The target is a glutaredoxin from Halothiobacillus, a member of a family of small thiol redox proteins. The site spans the start of a helix and the loops beside it.

Target sequence, possibly one domain of the protein: MSEQTGSSSDTSSDVPIVEVYLSAFCPYCHFAKRLLKEQGLEFSTISVDFHSDRRAEMEQRSGRETVPQIFIGQTHVGGYDDLSALVSSGKLPALLEKERTRPHIQPNVQPDVHE

Starting binder: SNAALRAALRPVRFKGYIMVERDAREFLANQKEAYPEAVEAVREDGSPEAIRMLRELEENIAWFDRVLNQ

Computed backbone of the complex, before any changes:
Amino acid sequence: MSEQTGSSSDTSSDVPIVEVYLSAFCPYCHFAKRLLKEQGLEFSTISVDFHSDRRAEMEQRSGRETVPQIFIGQTHVGGYDDLSALVSSGKLPALLEKERTRPHIQPNVQPDVHE
Amino acid sequence: SNAALRAALRPVRFKGYIMVERDAREFLANQKEAYPEAVEAVREDGSPEAIRMLRELEENIAWFDRVLNQ
């Protein structure tokens, strides 16, 4: 880790944000966190315990009522089974690349021009 | 020695789930980390649901402490 002093110029450039909605009462939530750690991914946790607004947010974003719910960048991966399948099938690296290289479209400008 | 290996792999059964000891210890730690937030939620809201969740957290902590620290 060469230079963290003075001016930090790179905060979240190349790694998509990983978010996990979870509950302390949920064993699969623990398994999901462990699996993400084993993949070398940093992630933020969003506890829905004692926070009905966060549970409503999870349900709105995911269309599901269960925990865990995992988001990588803008992609809703799903719950633990979905994450586990993504990892075991070898598709996680492709998803990470997709989210890292997502097209950057300027507001009010479409790249589509007819030749 | 296989006894040390078997002790390290001793499963813990919780609500129909089977956890190896390392997972169970991390799960217990998560229960303990959630406990102060549960106390605050009961203090702020006092709803029957918040109280039930706090009680369940206390029961889980006591159970896992007993099973894992025997």

The target's helix contributes P27, Y28, H30, F31, K33 and R34, and its loops contribute A24, F25, C26, D49 and F50. Every structure and every effect on binding described here comes from computation, not from experiment. Substitutions are always in the binder, and each step is compared with the running best, initially the starting binder.

What does Y17P/F27M do? The binder's Y17 lies against target P27 and Y28, and its F27 covers target A24, F25 and P27. The pair is predicted to impair binding, and no reliable complex emerges. Proline may disrupt the strand carrying position 17, while methionine lacks phenylalanine's flat face. Either could be responsible.

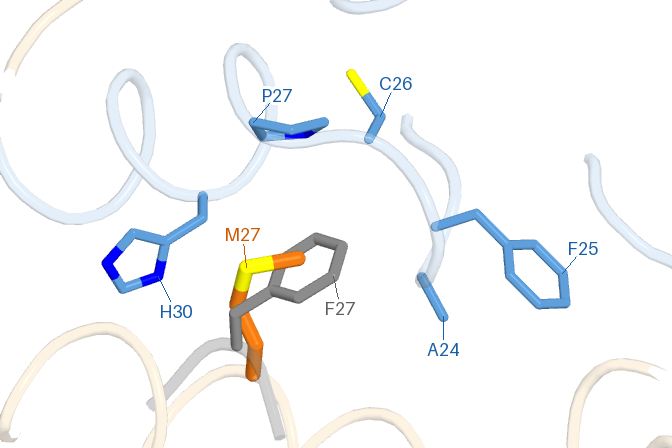
F27M near target A24, F25, P27 and H30, with the old side chain gray, the new one orange and target residues blue. Throughout, dashed lines are the polar contacts of just the one model drawn; the text counts only contacts that most of the models share.

How does D23S/F27R fare? Binder D23 hydrogen-bonds to target H30, rests against F31 and forms a salt bridge with R34, while binder F27 covers the nonpolar patch around target F25. The predicted effect is strongly negative, and the binder's placement becomes uncertain. Serine cannot keep the salt bridge, and arginine brings charge to a nonpolar surface, so both are plausible causes.

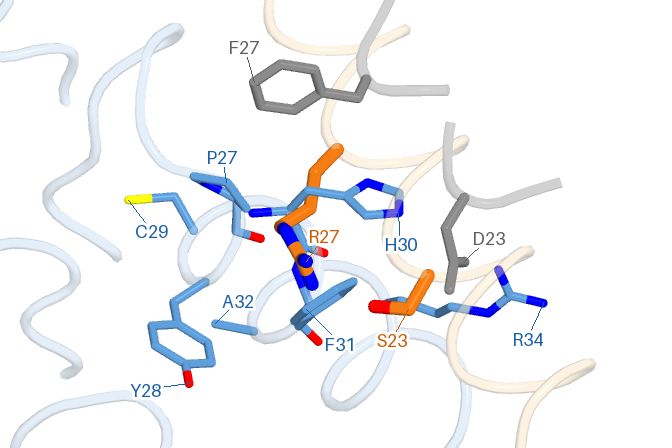
D23S/F27R, laid onto the earlier design's pose, near target P27, H30, F31 and R34.

What follows from I18T/L54E/L57M? In the binder, I18 grazes target F31, L54 has no consistent target contact, and L57 leans on target F25. Together the substitutions are predicted to impair binding severely, leaving no dependable pose. Making two hydrophobic residues polar might weaken the binder's own fold, but the contacts do not settle the cause.

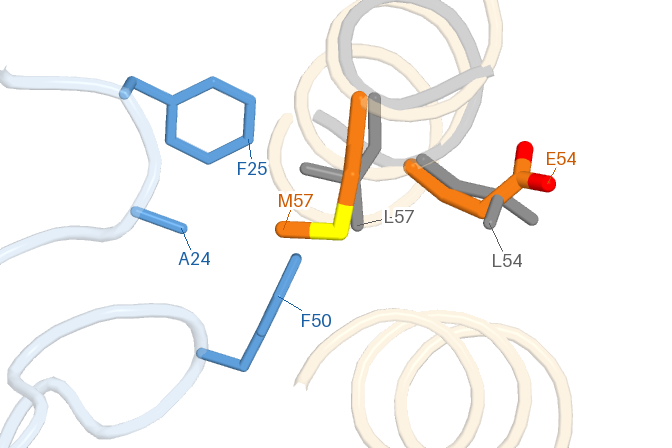
L54E/L57M, laid onto the earlier design's pose, near target A24, F25 and F50.

What about Q31K/A50N/N60D? Binder Q31 hydrogen-bonds to the backbone of target A24, binder A50 makes no lasting contact, and binder N60 brushes target F25. This step is predicted to improve binding and becomes the running best. The lysine keeps the backbone bond, the new aspartate stays marginal, and the asparagine at 50 reaches target F50. That added contact may help, though no substitution is tested alone.

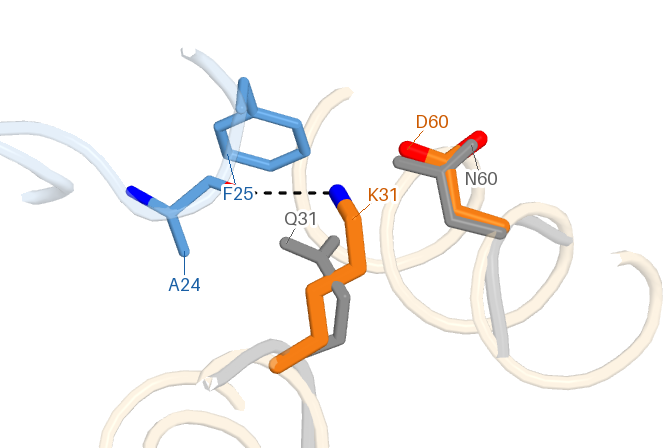
Q31K/N60D beside target A24 and F25.

How does the design respond to R22W/D23Q/K31Y? Binder R22 sits near the like-charged target R34, binder D23 engages target H30, F31 and R34, and binder K31 bonds to the target's A24 backbone. The predicted effect is large and negative, with no trustworthy complex. Any relief of repulsion at position 22 is probably outweighed by losing the aspartate's charge or by fitting in two bulky rings.

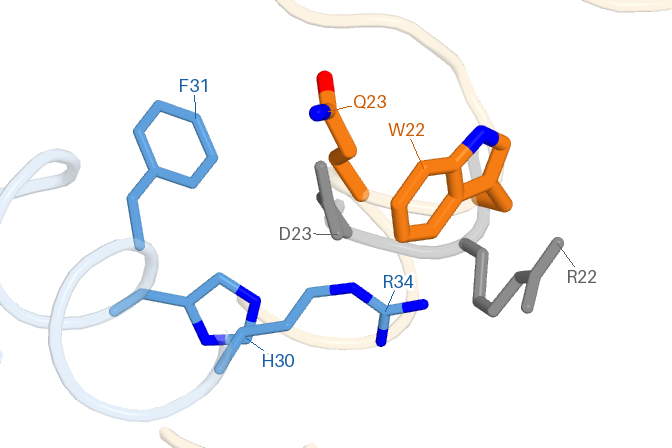
R22W/D23Q beside target H30, F31 and R34.

What is the effect of E26Q/A41S/L54V? Binder E26 lies along target H30, binder A41 meets target F50, and binder L54 now just reaches that same ring. These modest changes are predicted to impair binding greatly, and the pose is unresolved. Serine is a more polar neighbor for phenylalanine, valine favors helices less than leucine, and glutamine removes a charge, but their shares cannot be separated.

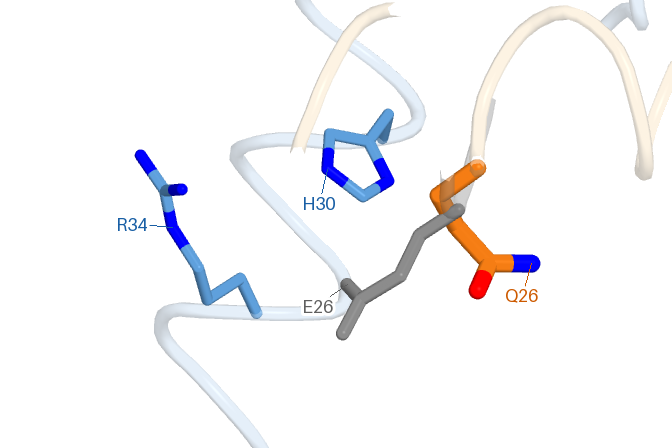
E26Q beside target H30 and R34.

What happens with D23Y/A41W? Binder D23 holds target H30 and R34 through polar bonds, and the methyl of binder A41 touches target F50. The predicted effect is sharply negative, and the binder finds no convincing position. Tyrosine gives up the salt bridge, and tryptophan may be too large for the space alanine occupies.

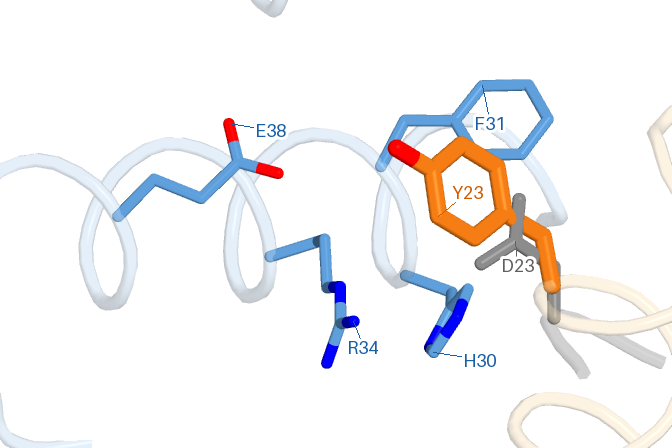
D23Y near target H30, F31 and R34.

Where does Y17I/A34W lead? Binder Y17 contacts target P27 and Y28, whereas binder A34 only skims target A24. The predicted effect is positive, making this the running best. Isoleucine keeps the contact with target P27, and tryptophan spreads over target A24 and S47. The gain could come from isoleucine, which suits both a strand and a nonpolar partner, or from the surface tryptophan covers.

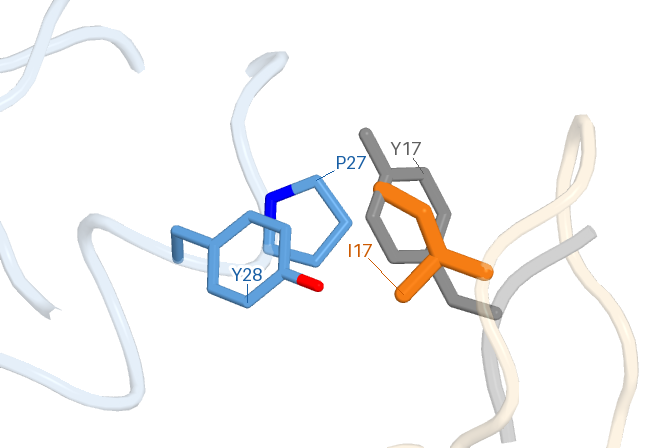
Y17I beside target P27 and Y28.

What comes of M19R/A41L? Binder M19 nestles against target P27 and F31, and binder A41 against target F50. The combination is predicted to impair binding heavily and yields no credible pose. Arginine would put a charge on a hydrophobic patch, and leucine may crowd the target's phenylalanine.

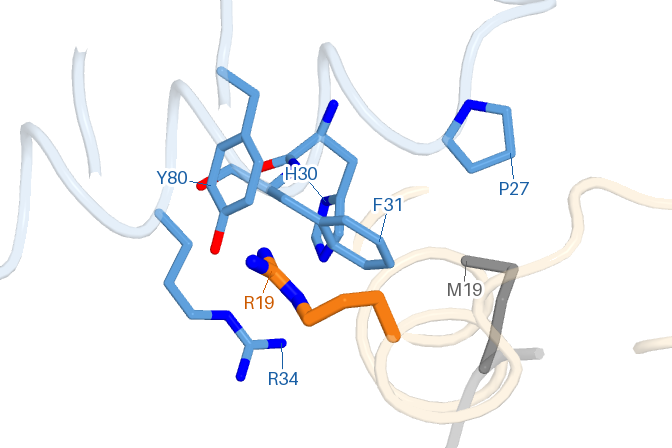
M19R, laid onto the earlier design's pose, near target P27, F31 and R34.

How does K31V/D60N compare? Binder K31 donates a hydrogen bond to the target's A24 backbone, and binder D60 lightly touches target F25. The predicted effect is negative. Both new residues settle against target F25, as do binder F14 and F64, and binder V42 reaches target F50. However, the bond to target A24 disappears, binder D23 loses target H30, and binder F27 loses target A24. The binder seems to shift, trading specific bonds for less useful nonpolar contact.

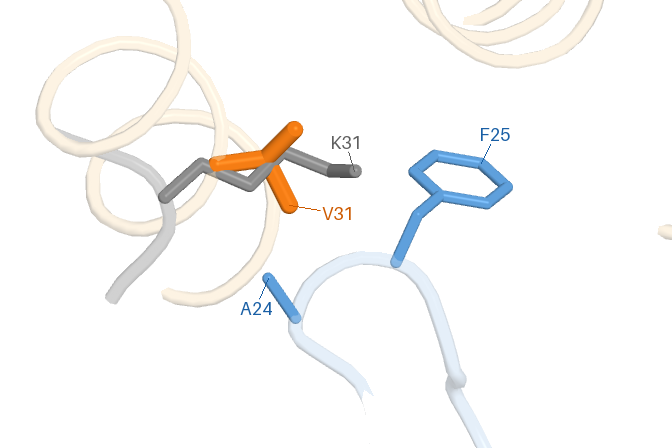
K31V beside target A24 and F25.

What does V20T/W34S change? Binder V20 has no regular contact with the target, while binder W34 lies over target A24 and S47. The pair is predicted to improve binding and is carried forward as the running best. Threonine also stays off the target, and serine only grazes target A24. The contacts do not explain the gain, but they suggest that the tryptophan's coverage is dispensable.

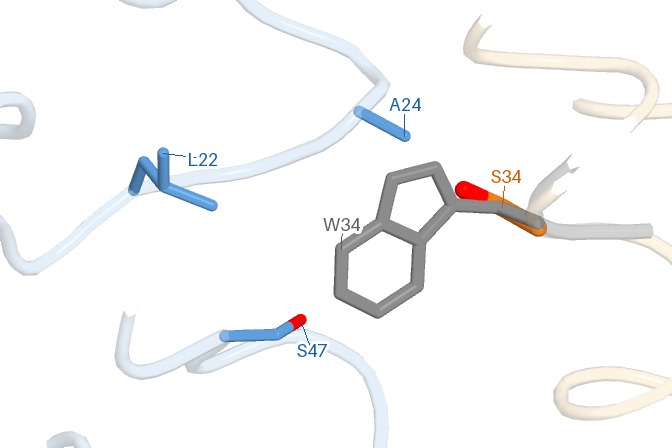
W34S near target L22, A24 and S47.

What results from I17D/S34I? Binder I17 now touches target P27, Y28 and F31, and binder S34 sits at the edge of target A24. The predicted effect is strongly negative, with no well-defined complex. Burying an aspartate among nonpolar rings is the likelier problem, since position 34 has accepted both small and large residues, though isoleucine there may contribute.

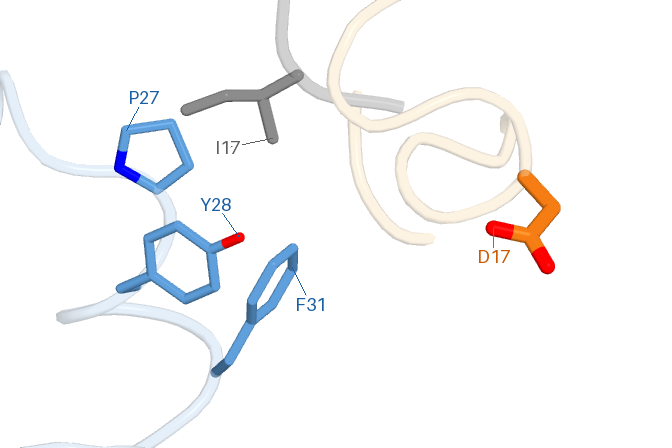
I17D, laid onto the earlier design's pose, beside target P27, Y28 and F31.

How does N30W/L57W perform? Binder N30 makes only glancing contact with target A24 and K33, and binder L57 rests on target F25. This step is predicted to impair binding. Yet the tryptophan at 30 reaches target L22, A24, C29, H30 and K33, the one at 57 reaches target A24, F25, D49 and F50, and binder V42 gains target F50. The contacts give no clear reason, although the large rings might fit with strain.

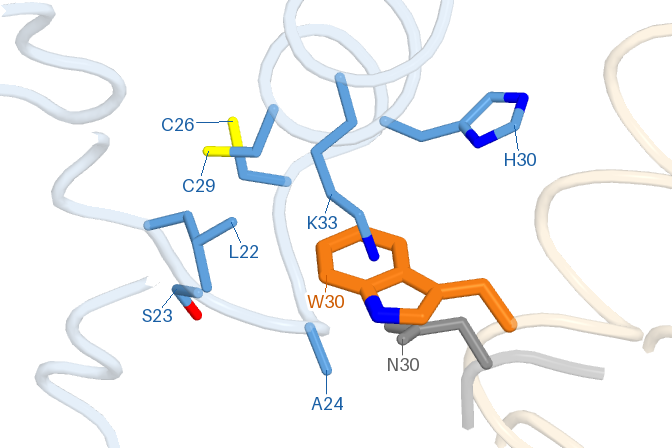
N30W near target L22, A24, C29, H30 and K33.

What should one expect from K31Q/A38T? Binder K31 bonds to the backbone of target A24, and binder A38 sits against target F50. The predicted effect is markedly negative. Threonine still meets target F50, but glutamine hardly reaches target A24, binder D23 loses target H30, and binder F27 loses target A24. Glutamine made the backbone bond in the starting binder, so the branched threonine may be displacing the helix, although that remains an inference.

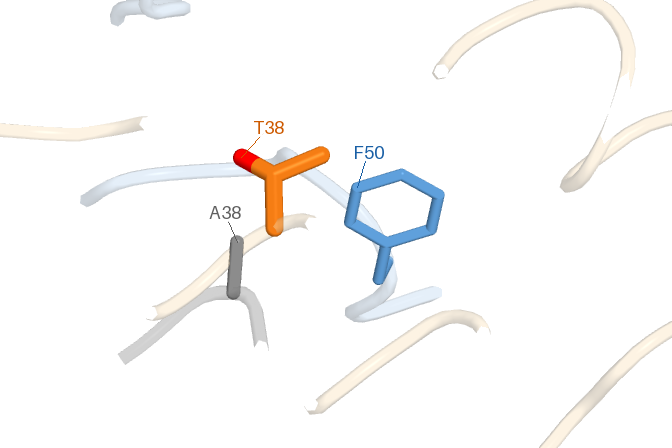
A38T beside target F50.

What is the outcome of R22K/D23Q? Binder R22 is close to target R34, with which binder D23 forms its salt bridge while also bonding to target H30. The substitutions are predicted to impair binding substantially. Lysine leaves a positive charge near target R34, and glutamine retains only the contact with target F31. Because the charge at 22 is unchanged, losing the aspartate's polar bonds is the likelier cause.

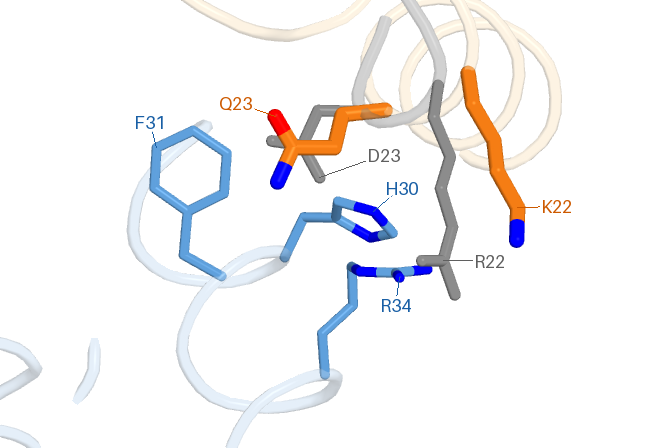
R22K/D23Q beside target H30, F31 and R34.

And R22Y/M53D? Binder R22 faces the positive target R34, and binder M53 stretches across target F25, D49 and F50. The predicted effect is large and negative. Tyrosine scarcely meets target R34, aspartate keeps target F25 and F50 but loses D49, and binder F27 slips off target H30. An acid between two phenylalanines and near another acid probably costs more than removing the repulsion returns.

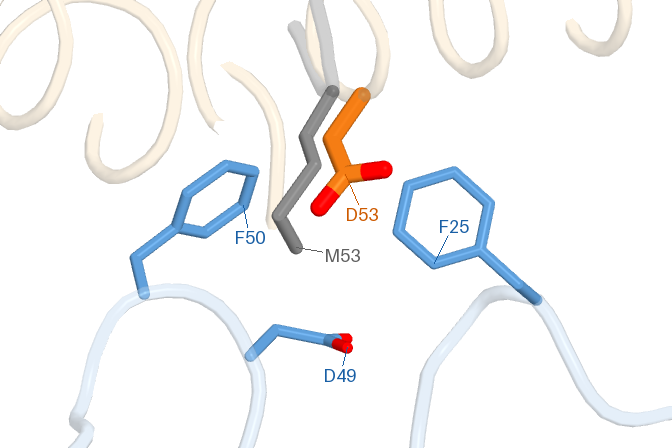
M53D among target F25, D49 and F50.

What does D23Q/E56F bring? Binder D23 engages target H30, F31 and R34, and binder E56 lies against target F25. This pair is predicted to impair binding considerably. Phenylalanine keeps the contact with target F25, but glutamine again holds only target F31, and binder M19 loses that ring. The recurring loss of bonds to target H30 and R34 points to position 23, though it never changes alone.

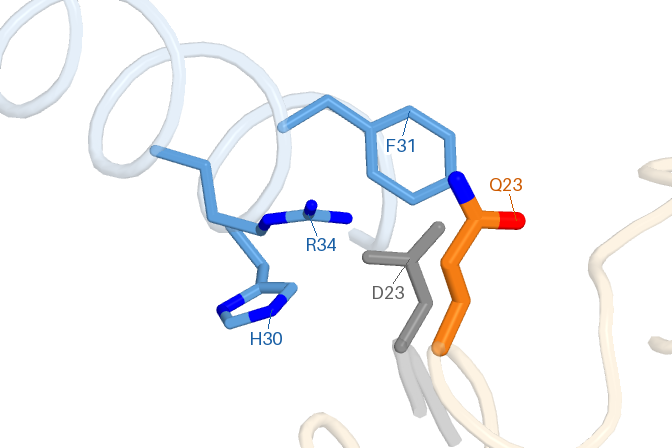
D23Q beside target H30, F31 and R34.

The best design overall is the one reached with V20T/W34S. It differs from the start by Y17I/V20T/Q31K/A34S/A50N/N60D, has a confidently modelled interface, and is predicted to bind far better.

Its sequence: SNAALRAALRPVRFKGIIMTERDAREFLANKKESYPEAVEAVREDGSPENIRMLRELEEDIAWFDRVLNQ

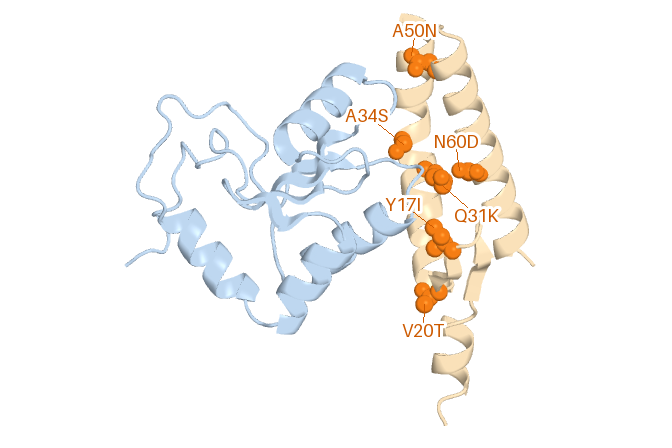
The whole final complex, with the target pale blue, the binder pale orange and side chains that differ from the start as orange spheres.

For this target, the predictions favor nonpolar cover held in place by a few polar bonds, with the caution that every step changes several residues at once. Aspartate at binder position 23 has the best support: it pairs with target H30 and R34, and every variant replacing it is predicted to bind much worse. A long hydrogen-bond donor at binder position 31, here lysine, reaches the target's A24 backbone.

Around those bonds, the predictions favor hydrophobic residues at binder positions 17 and 19 against target P27 and F31, and phenylalanine at 27 over target A24 through P27. The target's F25 and F50 are best met by the binder's M53 and L57, with small alanines at 38 and 41 and asparagine at 50 beside target F50. The changes to avoid, on this computed evidence, are new charges on the nonpolar patches, proline in the binder's contacting strand, larger side chains at binder positions 38 and 41, and bulk added simply to touch more of the target.